Minibinder design against Shewanella cyperi cysteine hydrolase

The binder covers a mostly helical surface of the Shewanella cyperi cysteine hydrolase, where a nonpolar patch is bordered by polar side chains and loops. The binder has 79 residues and meets this surface mainly through its third and fourth helices. All structures and binding outcomes here are computed predictions, not measurements.

Target sequence: MHTKNTALLLIDFQNDYFEGGKYPQHGADSLLPRLRQVISAAKAAQMPIIAIRHLGSAAAPFFNEGSAGAQLHQQLHPAQDAMGWIVDKRHADSFRNTQLADLLQKLKVSRLLLAGMMTQNCITHTALSPWGTGLEMVVLEDLCAAPDPLVHAIAIRALADRVTVSSSQDWFA

Starting binder: MREELLAAAREILSNPSATPEELLASTLKVIDKAPPKFRDEYKKALVRVLLSAENEEEFKLYIRAAVEVFAEYPELFDD

Predicted structure:
Amino acid sequence: MHTKNTALLLIDFQNDYFEGGKYPQHGADSLLPRLRQVISAAKAAQMPIIAIRHLGSAAAPFFNEGSAGAQLHQQLHPAQDAMGWIVDKRHADSFRNTQLADLLQKLKVSRLLLAGMMTQNCITHTALSPWGTGLEMVVLEDLCAAPDPLVHAIAIRALADRVTVSSSQDWFA
Amino acid sequence: MREELLAAAREILSNPSATPEELLASTLKVIDKAPPKFRDEYKKALVRVLLSAENEEEFKLYIRAAVEVFAEYPELFDD
Repeated sequence: MHTKNTALLLIDFQNDYFEGGKYPQHGADSLLPRLRQVISAAKAAQMPIIAIRHLGSAAAPFFNEGSAGAQLHQQLHPAQDAMGWIVDKRHADSFRNTQLADLLQKLKVSRLLLAGMMTQNCITHTALSPWGTGLEMVVLEDLCAAPDPLVHAIAIRALADRVTVSSSQDWFA
Repeated sequence: MREELLAAAREILSNPSATPEELLASTLKVIDKAPPKFRDEYKKALVRVLLSAENEEEFKLYIRAAVEVFAEYPELFDD
């Protein structure tokens, strides 16, 4: 009963954050099997799935626009079928200068389940976004990653004072 | 060492008016008391988190969260 007016937001699951990329995140590759299960369950529940893709300039250290590193990870391409939306962003906050807020309003979404990277950066700034006021933000901590486990733990502790921190098991048995 | 971190965490968290500089200095002193093999890891994690802060409120939030995490993971200090 938690799925009404809820969307799954997949933040920065892009090649540079995985093995072989310019800035691999700790445990990113290891969370993919569970992420696939969650995507399948969200699809079965007809929950909107929105991929956020960060695009960096040519001077950026990773996610350079047009590069293989900026492409969504192959296992997130269920957007071909169920994930109908990809939103490009150029700031840590997924709402800033994007169509995300307008899209969520059109989809009648009032709650976001956040998964992705980096826990201390794009996840945090999206969860705390001033343009997301009025939305219920739920961070799925087991589907987030950071450069190391200490960074991840610190970011989750900071988020727990501001938003709901939960696990995928509470939402997608 | 865990007891020192817990005491430092309580002291830092009990001072809501501490400046970002005071919080950072206190946290670095606690990290410098950790076994040498963990000091670099804690400092790297703290720097990485603080580089993501976009304002003073986030800076303070991350420092306080870092102190709590460092105090709660004693296995990083012991076998």

Each step makes one or more replacements in the current lead, the best design so far, and is compared with it. Replacements are always in the binder.

1. Y62F and A65E both alter helix 4. Y62 hydrogen-bonds to the backbone of target Q120 and rests on target A158, while A65 lies against target I154, R157 and A158. Taken together, the replacements appear to disfavor binding in the prediction. F62 keeps the A158 contact but has no hydroxyl for the hydrogen bond, and E65 gains a salt bridge to R157 while losing I154. Either loss could outweigh the new charge pair, and the starting design remains the lead.

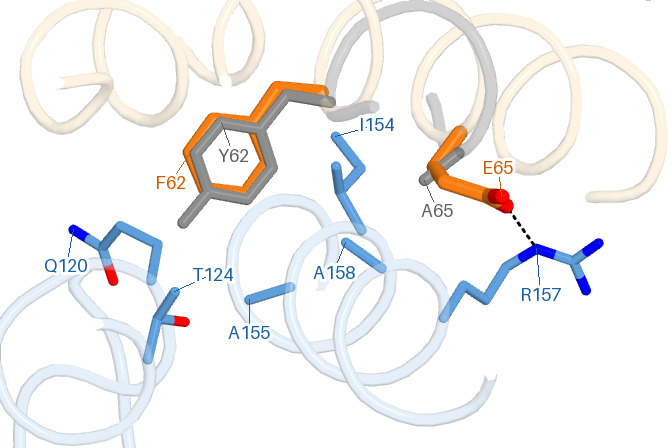
Y62F and A65E near target Q120, I154, R157 and A158, with old side chains in gray, new ones in orange and target residues in blue. The close-ups each come from a single predicted structure, whose polar contacts are dashed; the description keeps to bonds found in a majority of the models.

2. R48A removes a helix 3 side chain that touches target P147 and V151 and forms a salt bridge with D148. It comes with L61F, at a helix 4 position that contacts target A158. After both, the binder is predicted to match the current lead in affinity. A48 only grazes the target, whereas F61 reaches target L128 and R162 as well as A158. A gain may offset a loss, or neither may matter much. Neither replacement is kept.

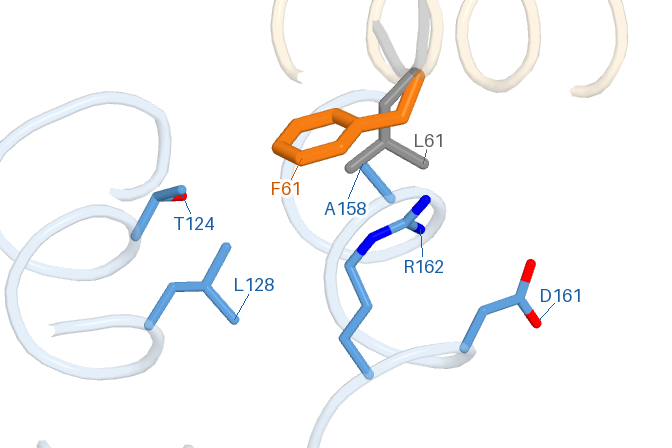
L61F with target L128, A158 and R162.

3. K37E reverses a charge in helix 3, at a residue with no lasting target contact. The variant may well bind as tightly as the current lead, according to the model. E37 also stays clear of the target, which probably explains the tolerance. It is not carried forward.

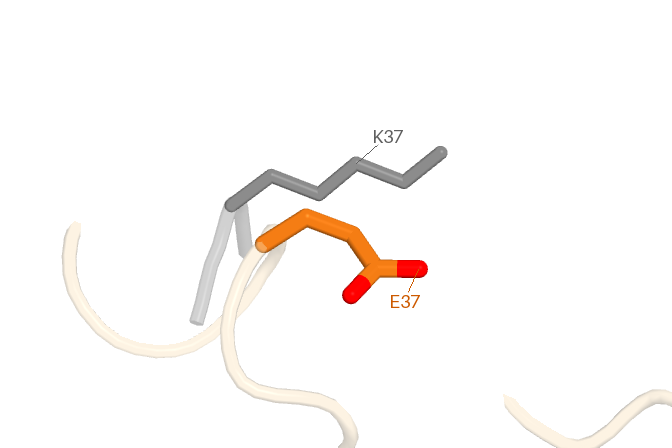
K37E, with no target residue near enough to draw.

4. E57Q and V69I change helix 4, where E57 pairs with target R162 and V69 sits against target A153, I154 and R157. The variant's predicted affinity probably stays level with the current lead. Q57 gives up the salt bridge, and I69 touches the same residues as valine did. The bridge therefore looks dispensable, unless isoleucine compensates for it. The lead is unchanged.

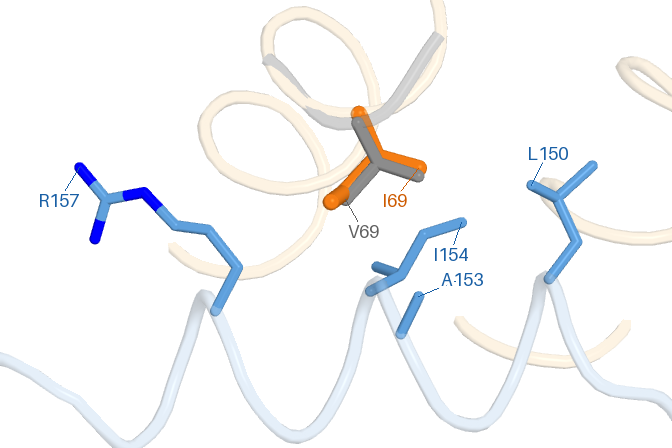
V69I with target A153, I154 and R157.

5. L61A shortens the leucine that rests on target A158. Taken on its own, it appears binding-neutral in the model. A61 hardly reaches A158, suggesting that leucine's packing here contributes little. The lead keeps L61.

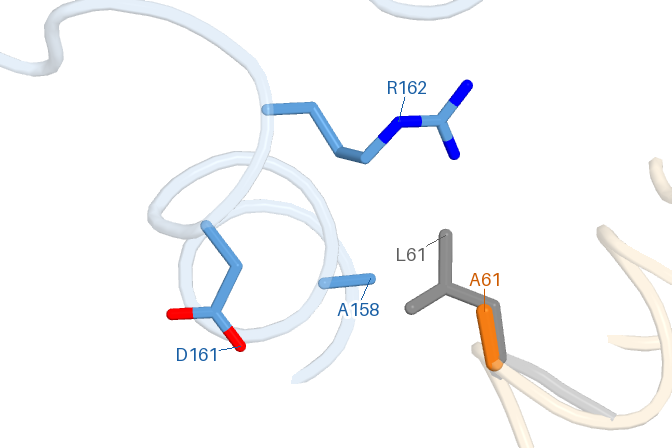
L61A with target A158, D161 and R162.

6. A45W puts a large ring system in helix 3, where alanine lies against target L150. After this replacement, the binder is predicted to show a large loss in affinity relative to the current lead. No reliable bound arrangement emerges, so the new contacts are unknown. Tryptophan probably cannot fit where the helix approaches the target so closely, and it is dropped.

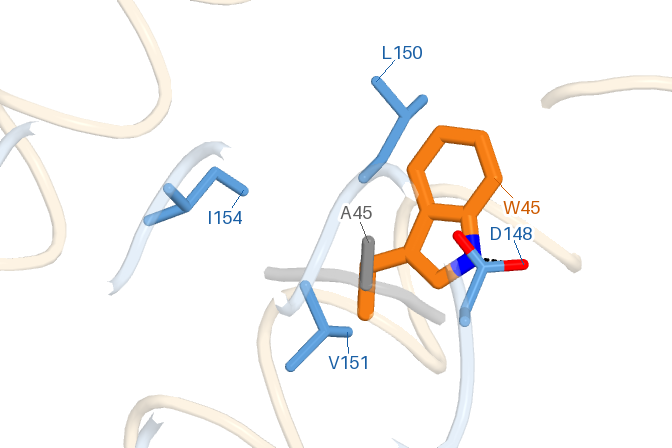
A45W with target D148, L150, V151 and I154.

7. E68Q neutralizes a helix 4 glutamate that lies along target R157 and forms a salt bridge with it. Taken alone, the variant may well bind more tightly than the current lead, by prediction. Q68 still lies along R157, without the salt bridge. The contacts do not explain the gain, although binder E72 already pairs with R157 and a second acid nearby may be unfavorable. This variant becomes the lead.

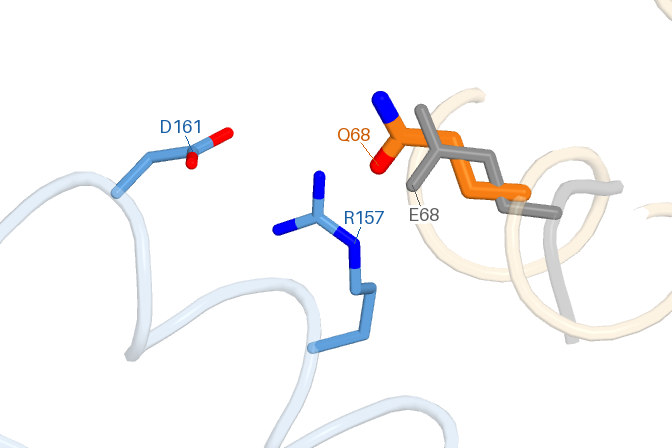
E68Q with target R157 and D161.

8. E54K and L61K introduce lysines at a loop residue touching target H125 and at the helix 4 residue touching target A158. The variant's predicted affinity probably sinks far below the current lead. The model cannot place the binder with confidence. Added positive charge near target R162 is a plausible cause, but the effects of the two lysines cannot be separated. Both are discarded.

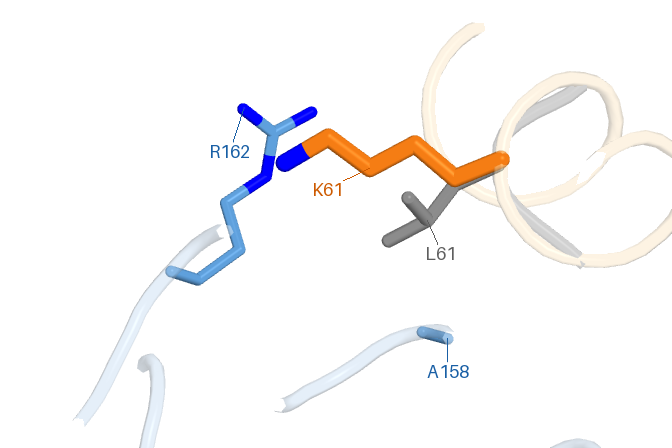
L61K with target A158 and R162, with the variant laid onto the earlier design's pose.

9. Y62L replaces the tyrosine that bonds to the backbone of target Q120 and covers A158. Taken on its own, it appears to disfavor binding strongly in the prediction. L62 merely brushes target I154 and A158. Binder E58 also loses its hydrogen bond to target H125, and binder A65 loses contact with I154. The tyrosine's ring and hydroxyl seem to help seat helix 4, and Y62 stays.

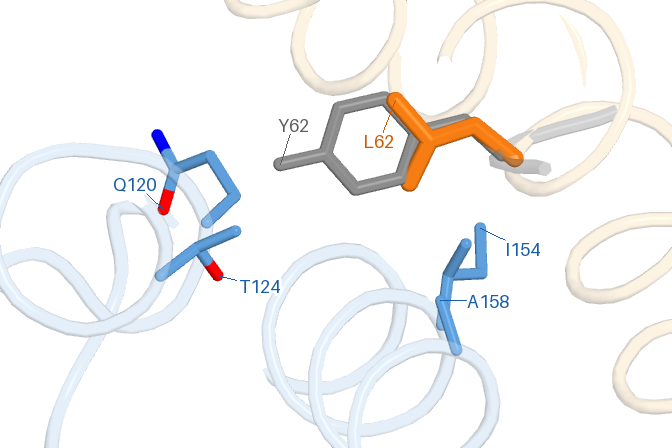
Y62L with target Q120, T124, I154 and A158.

10. L61V and A66M alter helix 4 residues that contact target A158 and I154, respectively. After both, the binder is expected to gain affinity over the current lead. V61 and M66 keep those same partners. Methionine may cover the nonpolar I154 more fully, and step 5 suggests that position 61 tolerates shortening, but neither replacement is tested alone. Both join Q68 in the new lead.

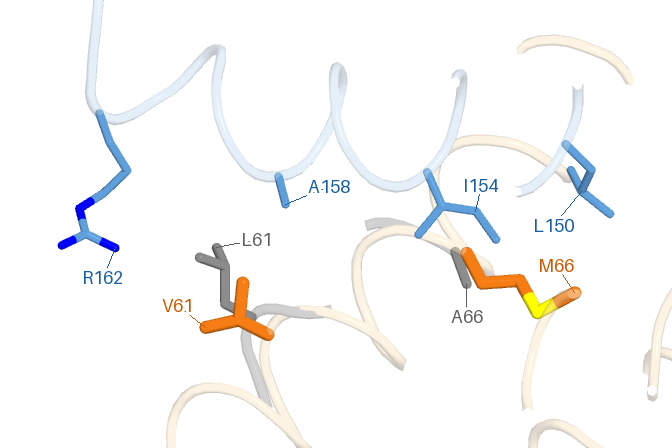
L61V and A66M with target L150, I154, A158 and R162.

11. P35K changes a loop residue with no stable target contact, and Q68E restores the acid where glutamine now lies along target R157 and hydrogen-bonds to it. The modelled variant may well bind far less tightly than the current lead. K35 makes no lasting contact. E68 regains the salt bridge, but binder E58 loses its bond to target H125 and binder V49 leaves target Q120. The result agrees with step 7, though losing the proline could also disturb the loop. Neither replacement is kept.

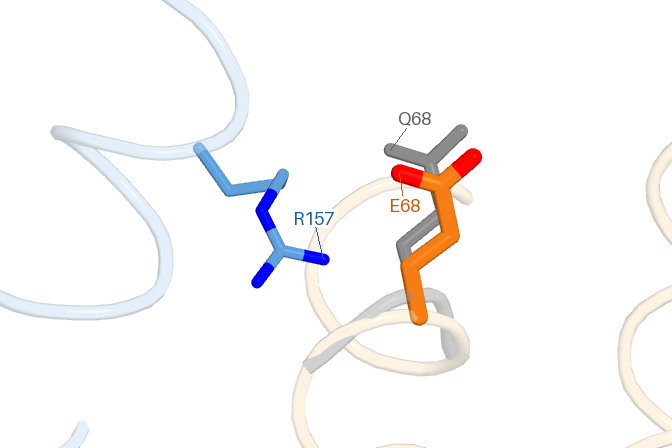
Q68E with target R157.

12. M1G changes the binder's first residue, which has no steady contact, and E58I replaces the helix 4 glutamate that hydrogen-bonds to target H125. Predicted affinity probably falls far below the current lead. G1 stays off the target, while I58 lies against target H125 and L128. New hydrogen bonds form from binder S52, E54 and Y62, and binder V69 loses target A153. The missing glutamate bond is the likelier cause, though it is not isolated. The lead stands.

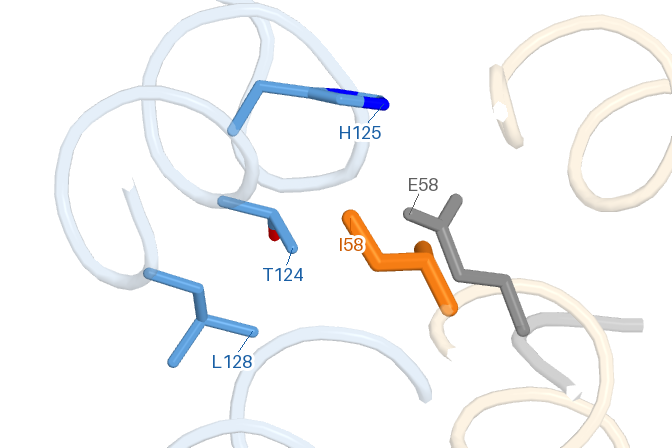
E58I with target T124, H125 and L128.

13. E58I and Y62L together remove the side chains that hydrogen-bond to target H125 and the Q120 backbone. As a pair, they appear to disfavor binding in the model. I58 contacts target T124, H125 and L128, while L62 only skims its surroundings. Binder E54 reaches target A92, but V49 loses target Q120 and I154, and S52 trades its backbone bond to H125 for a bond to Q120. Nonpolar packing seems a poor substitute here, although the contacts do not show why the loss is milder than in steps 9 and 12. The pair is dropped.

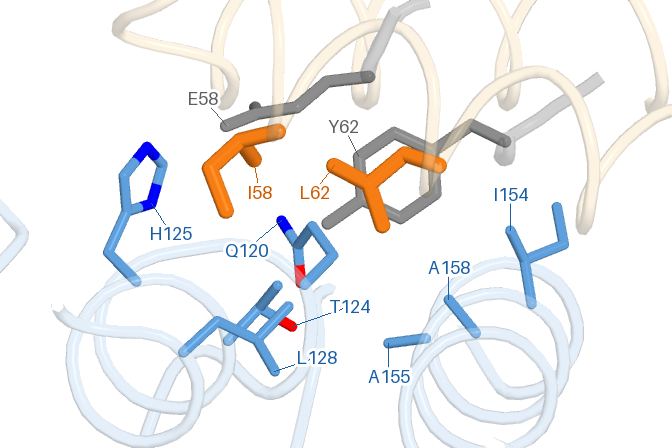
Y62L and E58I with target Q120, T124, H125, L128 and A158.

14. R2K changes a helix 1 residue with no persistent target contact, and Q68E again replaces the glutamine bonded to target R157. After both, the binder is predicted to show a large loss in affinity relative to the current lead. K2 stays away from the target. As in step 11, E68 forms the salt bridge and binder E58 loses its bond to target H125. The repeat with a different companion points to Q68E as the likely cause, and neither replacement is kept.

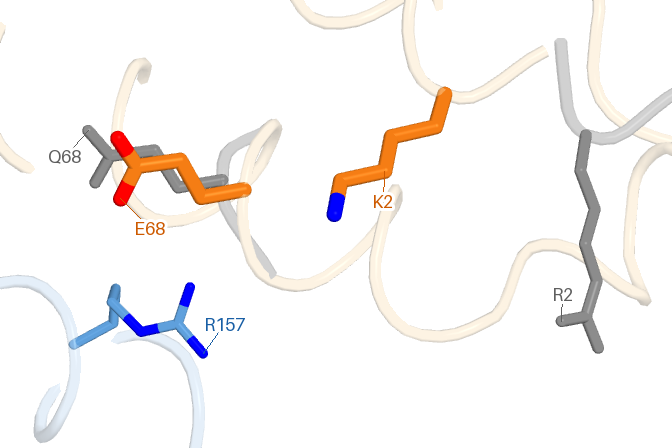
Q68E with target R157.

15. M66A and F70L shrink helix 4 side chains, of which M66 rests on target I154 and F70 just grazes target L150. By prediction, the variant may well bind far less tightly than the current lead. A66 still touches I154, but L70 has no steady contact and binder V49 loses target Q120. Less bulk may weaken the nonpolar interface or the binder's own core, and either replacement could be responsible. Both are discarded.

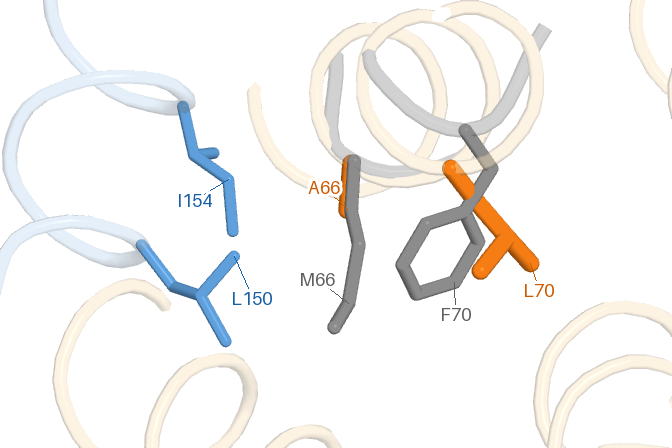
M66A and F70L with target L150 and I154.

The best design overall comes from step 10 and carries L61V, A66M and E68Q. It is predicted to bind better than the starting design, with a confidently modelled interface.

Final binder: MREELLAAAREILSNPSATPEELLASTLKVIDKAPPKFRDEYKKALVRVLLSAENEEEFKVYIRAMVQVFAEYPELFDD

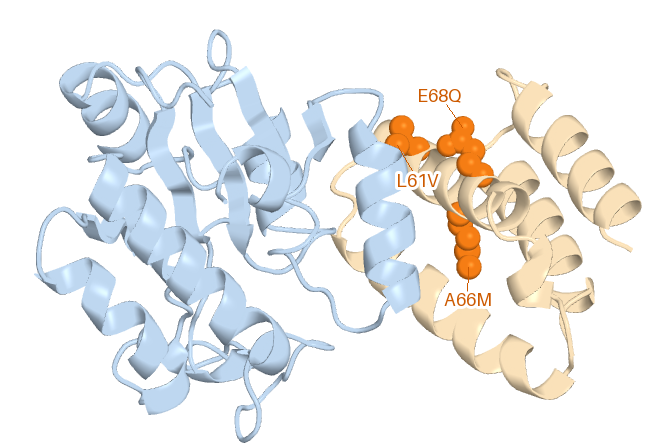
The whole final complex, with the target in pale blue, the binder in pale orange and side chains that differ from the start as orange spheres.

The predictions favor a binder that covers target L150, I154 and A158 with nonpolar groups, supplied here by Y42, A45, V49, A65, M66 and V69. Position 45 seems to need a small side chain, and alanine is the safer choice at 65. Methionine at 66 and phenylalanine at 70 are favored over shrinking both. Position 61 accepts nonpolar residues of varied size, with valine in the best design.

Beside this patch, the predictions favor Y62 bonded to the target Q120 backbone and E58 bonded to target H125. At target R157, they favor neutral Q68 alongside the E72 salt bridge. They argue against tryptophan at 45, aliphatic residues at 58 or 62, lysines at both 54 and 61, and glutamate at 68, even though that glutamate adds a salt bridge.